Mutating a minibinder against protein-L-isoaspartate O-methyltransferase

The target is a bacterial protein-L-isoaspartate O-methyltransferase.

Target sequence: MLADIVQITRDTRFETGRAQLSQRVTAAMAKVPRHRFVPPELERHAYANRPLPIGMGQTISQPFIVALMTDLLEIKPGDRVLEVGTGSGYQAAVLAELAAAVYTIEIVEPLARQATERLKVLGYRNVVTRTGDGYAGWPDQAPFDGIMGFVPLTGGPR

Starting binder sequence: MSEKEVRIVIDISDYDPDGDPLPPVTPEETKARIDFIRELARRTGVDNMEIIPIDLNKIFKNQ

The two are predicted to dock like this:
């Protein structure tokens, strides 16, 4: 996994503007147990640099995309980060290794419940989950120092 | 206080059920997705932002 992330980061540097990821991001990717965020039948594929289905028409993003998007936020240890689209909780766990707090919203209620329980069991105490429409944001917990979003964004542009 | 620039990273790619990227969306849909996250950020009190869209079709165009 990490070797693939390093190679792909270098190979895509002209498109992303990043020749290497920060050591903080690389360390977070090494620490977060990605195999705990995939279905049991797919655990042998968890560390391949590919997306995997997680149910409800959703996927866990390939490790490179998780690492790149995390690096582009330029997270500082005191930062409060909003994620729209919790999915499995894997991206939130990676953010939680870097930020002071992570607030994550998932519209698919069974995914939100599973991610909430998974993040609690794995000890990510600085992650707060919410089932809801991401369009409303999370005003009660604003302001945020960084925001990460995944498509589809529900609720539309109203 | 000086207004801090908030970084916003959004994946604007479409995916099939297996998680593979679909062909690029239209420029109109790209703008709609960026406008959506910009409005979401404003609702959370962010006035100064840098939006960084991620498009897997642009990143992997040679792969």

All structures and effects on binding are computed by a model, and none is measured.

Trial 1. Mutating the starting binder at two loop positions, Lys4 to Pro and Asp18 to Asn, is predicted to be harmless. Lys4 forms salt bridges with target Asp79 and Asp145, which proline cannot make, while residue 18 only grazes target Pro51 and Thr59 in either form. Binder Arg7 gains a backbone hydrogen bond to target Asp145, which may offset the loss. The starting design remains the current lead.

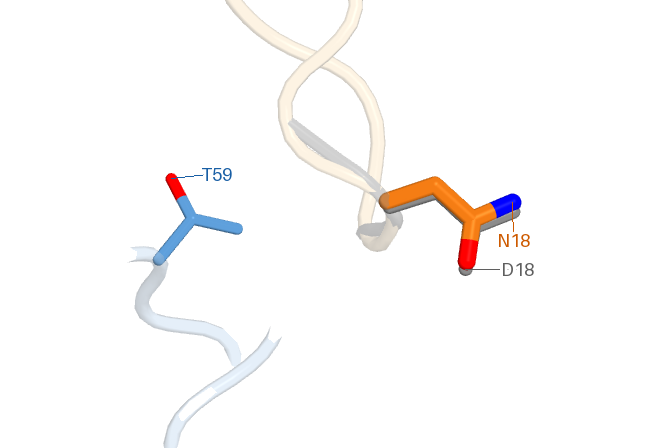
Asp18 to Asn near target Thr59, with the old side chain in gray, the new one in orange and the target in blue. Each close-up shows one of several predicted models, with close polar atoms joined by dashes; only those that persist from model to model count as bonds in the text.

Trial 2. Leu56 to Val is predicted to be helpful. In the binder's second helix, both side chains rest against target Ile65, so the contacts do not explain the gain. The shorter hydrophobic group may simply fit this target helix more comfortably. Val56 is carried forward.

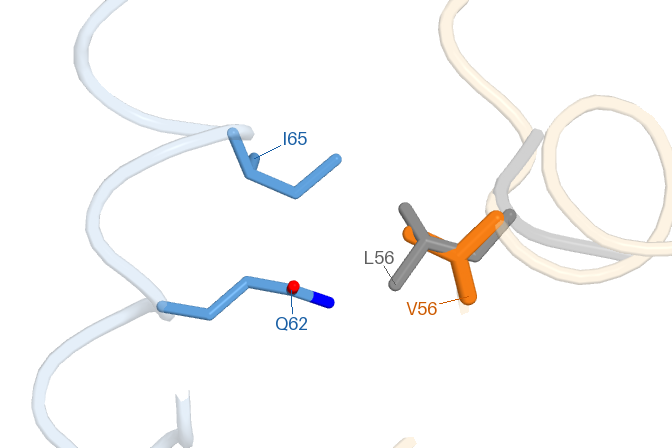
Leu56 to Val beside target Gln62 and Ile65.

Trial 3. Gly19 to Ala underperforms the current lead in silico. This loop glycine brushes target Pro51 and Thr59, whereas alanine holds no lasting contact. Glycine allows backbone angles that other residues resist, so the added methyl may disturb the loop. Gly19 stays.

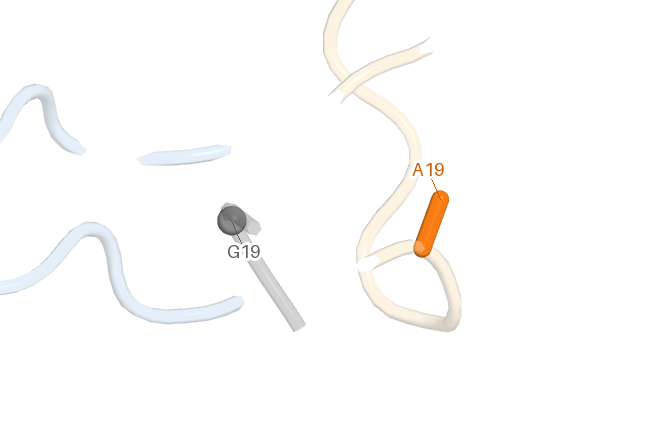
Gly19 to Ala, with the old binder laid onto the new pose and no target residue near enough to draw.

Trial 4. Asp11 to Leu together with Gly45 to Lys is computed to be unfavorable. In the binder's first strand, Leu11 keeps the aspartate's contacts with target Met69 and Phe150 and its backbone hydrogen bond to target Gly149. Binder loop residue 45 has no consistent partner before or after. Neither mutation can be blamed from this pair alone, and both are dropped.

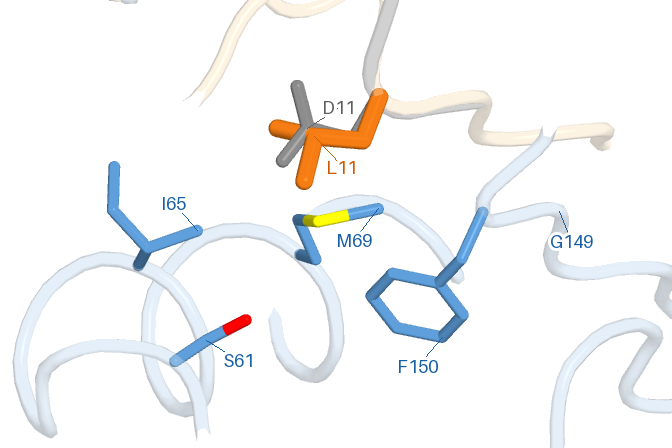
Asp11 to Leu among target Ser61, Ile65, Met69, Gly149 and Phe150.

Trial 5. Arg43 to Ser is neutral by the score. Arginine, in the binder's first helix, lies against target Tyr135, while serine only just reaches target Ala136. Binder Glu39 also loses contact with that tyrosine, and binder Asn62 gains a hydrogen bond to target Glu15. The long side chain appears dispensable, but the current lead stands.

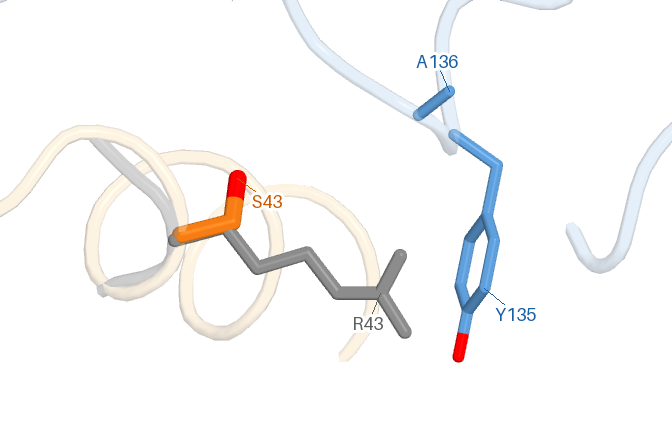
Arg43 to Ser next to target Tyr135 and Ala136.

Trial 6. Combining Asp11 to Leu with Thr44 to Ser is predicted to destabilize the complex. Leu11 again retains the aspartate's partners, and Ser44, in the first helix, touches target Phe144 as threonine does. Suspicion falls on Leu11, which is common to both unfavorable pairs, although neither isolates it. Nothing is carried forward.

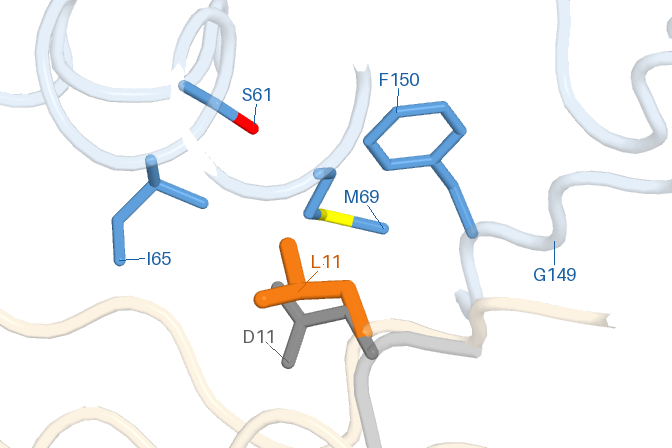
Asp11 to Leu, with target Ser61, Ile65, Met69, Gly149 and Phe150 around it.

Trial 7. Asp11 to Leu alone is inferior by the score, so it needs no second mutation to do harm. The contacts with target Met69, Gly149 and Phe150 persist. Binder Phe60 loses target Gln62, but binder Tyr15 and Pro17 gain contacts, leaving no clear explanation. The position may prefer a small polar or charged group despite its hydrophobic neighbors. The binder keeps Asp11.

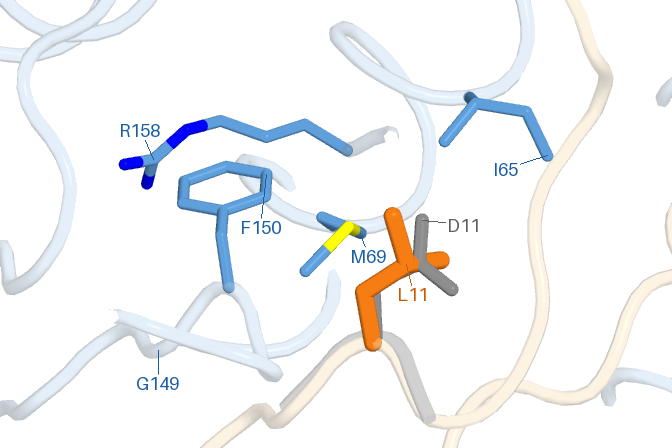
Asp11 to Leu near target Ile65, Met69, Gly149, Phe150 and Arg158.

Trial 8. Thr44 to Ser on its own is predicted to be harmless. Serine stays against target Phe144 and adds a hydrogen bond to the backbone of target Trp138, with no net benefit. Threonine's methyl seems to matter little, which further implicates Leu11 in trial 6. The current lead is unchanged.

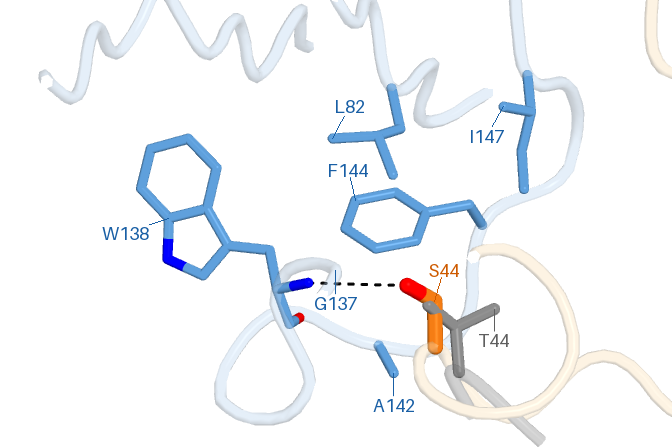
Thr44 to Ser among target residues including Trp138, Ala142 and Phe144.

Trial 9. Phe36 to Tyr matches the current lead in silico. From the first helix, phenylalanine contacts target Tyr135 and Leu153. Tyrosine keeps the former and hydrogen bonds to its backbone, but loses the latter. Trading a hydrophobic contact for a polar one appears to come out even, and Phe36 stays.

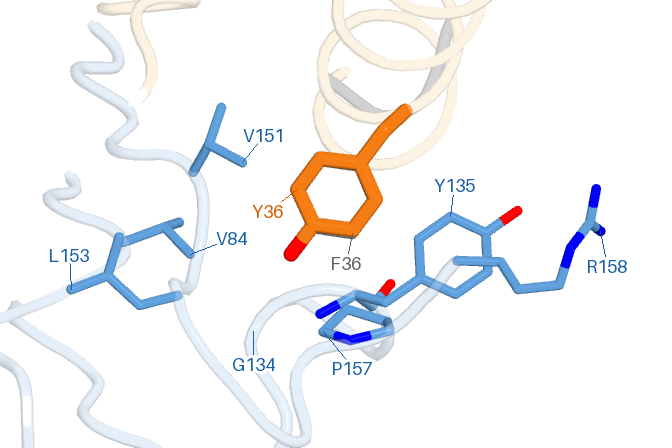
Phe36 to Tyr among target residues including Val84, Tyr135, Leu153 and Pro157.

Trial 10. Val6 to Asp is predicted to destabilize the complex severely. Valine, in the first strand, sits against target Gly146, whereas aspartate lies against target Asp145, bringing two negative charges together. Repulsion is a likely cause, perhaps compounded by exchanging a good strand-forming residue for a poor one. The mutation is discarded.

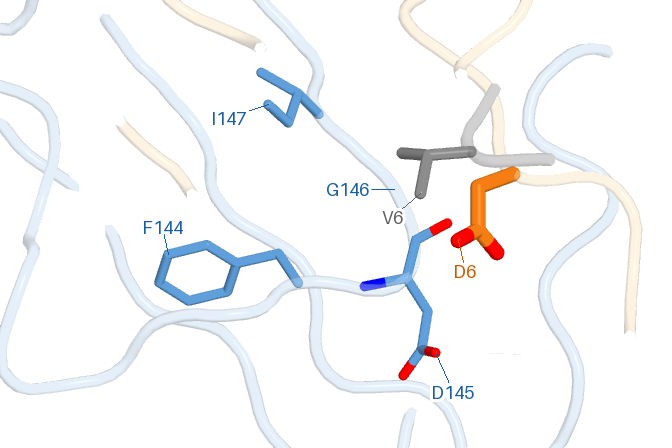
Val6 to Asp beside target Phe144, Asp145, Gly146 and Ile147.

Trial 11. Arg33 to Ile is predicted to be harmful. This first-helix arginine only skims target Val151 and Leu153, and isoleucine retains just the faint Val151 contact. Elsewhere, binder Glu39 loses target Tyr135 and binder Leu40 loses target Ile147. The branched isoleucine may shift how the helix sits, since the direct contacts explain little. Arg33 is retained.

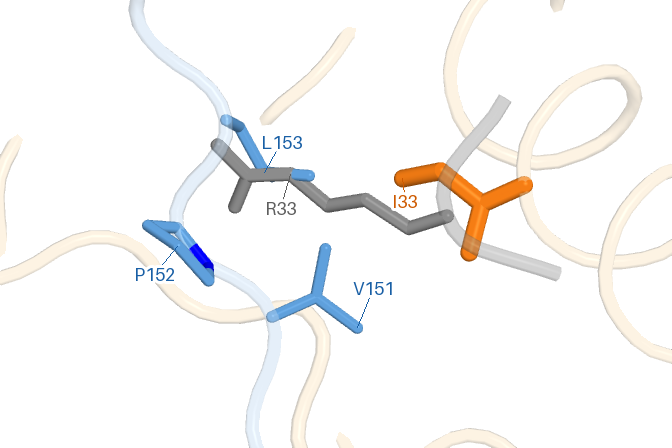
Arg33 to Ile near target Val151, Pro152 and Leu153.

Trial 12. Leu40 to Ala outperforms the current lead in silico. Leucine reaches from the first helix to target Gly137 and Ile147, while alanine touches target Tyr135. Along the same helix, binder Ile37 now meets target Val84, Arg43 meets target Ala136, and Thr44 hydrogen bonds to the backbone of target Trp138. Removing bulk plausibly lets the helix settle more snugly. Ala40 joins Val56 in the current lead.

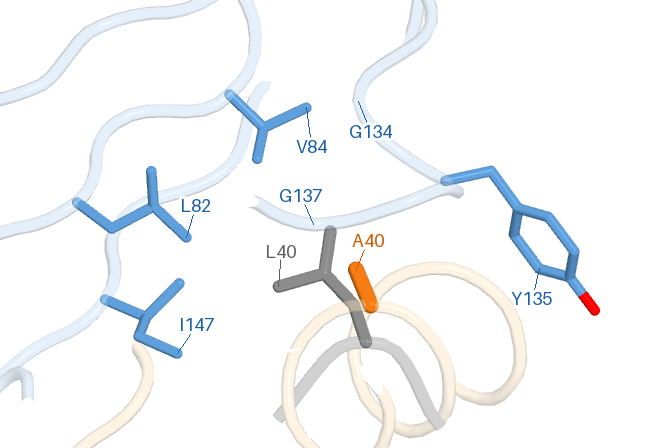
Leu40 to Ala among target residues including Val84, Tyr135, Gly137 and Ile147.

Trial 13. Thr44 to Ser, now alongside Ala40, is computed to be neutral. Both residues hydrogen bond to the backbone of target Trp138 and contact target Phe144. Each carries a hydroxyl, and the extra methyl again seems optional. Thr44 remains.

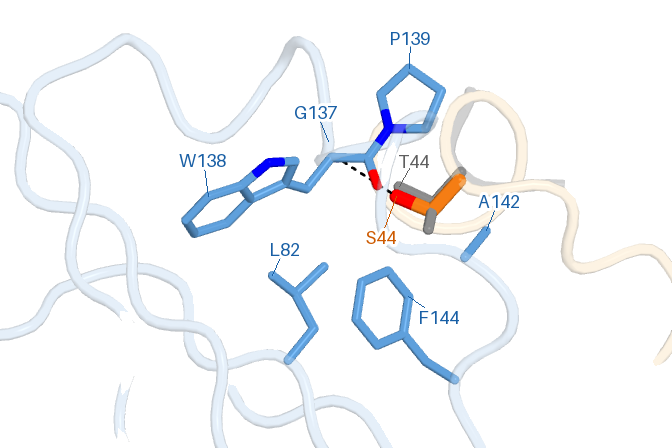
Thr44 to Ser near target residues including Trp138, Pro139 and Phe144.

Trial 14. Pro17 to Asp makes no clear difference by the score. The loop proline lightly touches target Pro53, Gln58 and Thr59, and aspartate is similarly loose against target Pro53, Gly57 and Thr59. Such marginal contact probably explains why a very different side chain is tolerated. The mutation is not adopted.

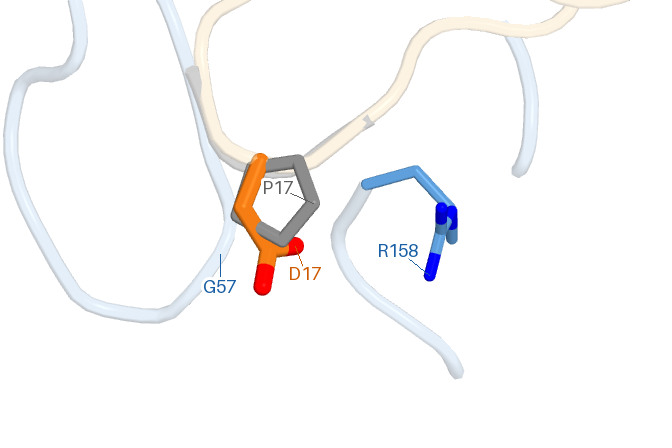
Pro17 to Asp with target Gly57 and Arg158.

Trial 15. Ile52 to Leu is predicted to be harmless. In the binder's second strand, either isomer makes only glancing contact with target Leu72, so moving the branch point seems to change little. The current lead keeps Ile52.

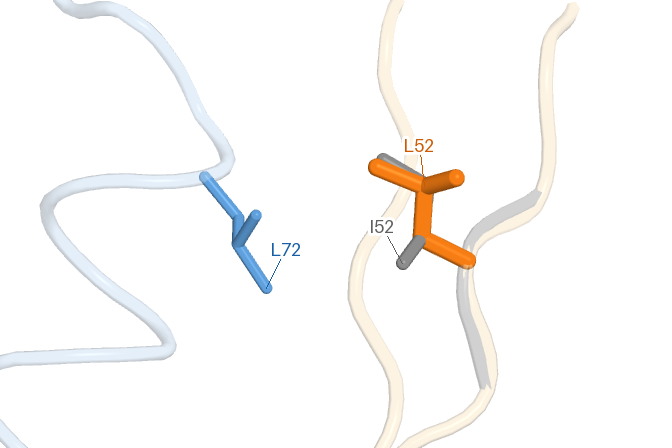
Ile52 to Leu beside target Leu72.

Trial 16. Glu29 to Gln with Lys58 to Glu is computed to be favorable. Residue 29, in the first helix, has no persistent target contact in either form, and residue 58, in the second, only grazes target Glu15. These contacts do not explain the gain, especially with an acid now near another acid. However, the binder's terminal Gln63 comes to rest against target Asp11 and Thr12, hydrogen bonding to the former's backbone, which suggests an indirect effect. Neither mutation can be credited alone, and both are carried forward.

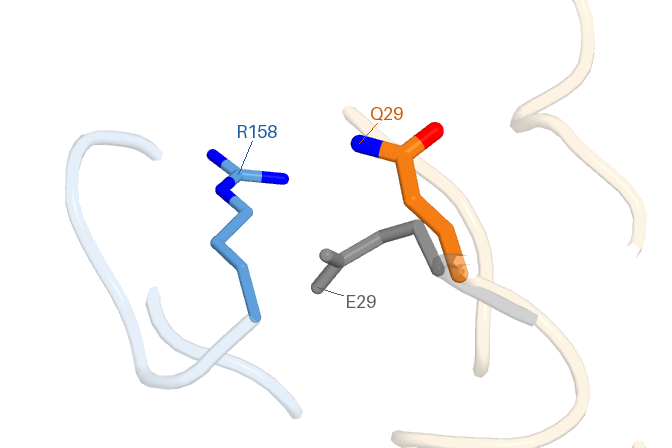
Glu29 to Gln with target Arg158.

Trial 17. Gly45 to Lys performs on a par with the current lead in silico. Lysine reaches from the loop to target Ala142, where glycine has no regular partner, but the added contact appears to be worth little. This agrees with Leu11 being the liability in trial 4. Gly45 stays.

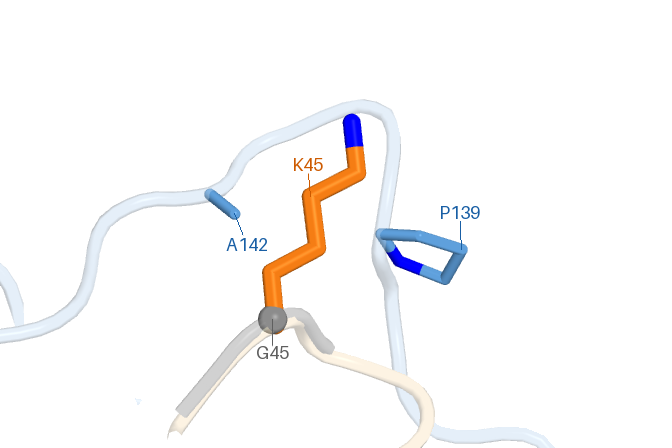
Gly45 to Lys near target Pro139 and Ala142.

The best design is that of trial 16, carrying Glu29 to Gln, Leu40 to Ala, Leu56 to Val and Lys58 to Glu. It far outperforms the starting binder in silico, and its interface is predicted with confidence.

Final binder sequence: MSEKEVRIVIDISDYDPDGDPLPPVTPEQTKARIDFIREAARRTGVDNMEIIPIDVNEIFKNQ

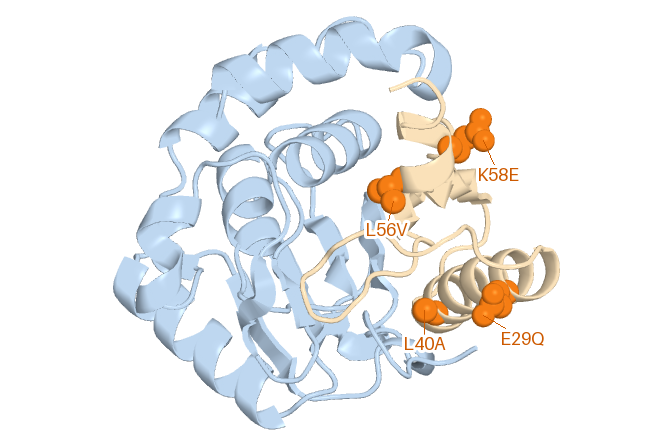
The final complex, with the target in pale blue, the binder in pale orange and the side chains that differ from the start as orange spheres.

The predictions favor a binder that pairs a strand with the target's own and supports it with two helices. Binder Arg7, Val9 and Asp11 make the backbone hydrogen bonds to target Ile147 and Gly149. Arg7 adds a salt bridge to target Glu74, and the hydrophobic Val9 covers target Met69, Leu72 and Leu73. On this strand, valine is much preferred to aspartate at position 6, and aspartate is preferred to leucine at 11.

In the first helix, which faces target Val84, Tyr135 and Phe144, the predictions favor arginine over isoleucine at 33, an aromatic ring at 36 and a small residue at 40. Hydrophobic Ile37 adds contact, and either threonine or serine serves at 44. In the second helix, compact Val56 suits target Ile65, while binder Ile59 and Phe60 supply hydrophobic contact around target Ile8, Thr12, Thr16 and Phe64. Binder Gln29 and Glu58 are supported only as a pair.

The predictions argue most strongly against a negative charge beside target Asp145, and also against leucine's bulk at binder position 40 and alanine in place of the loop's Gly19. The substitutions tried at binder positions 4, 17, 18, 43, 45 and 52 are tolerated but bring no predicted gain.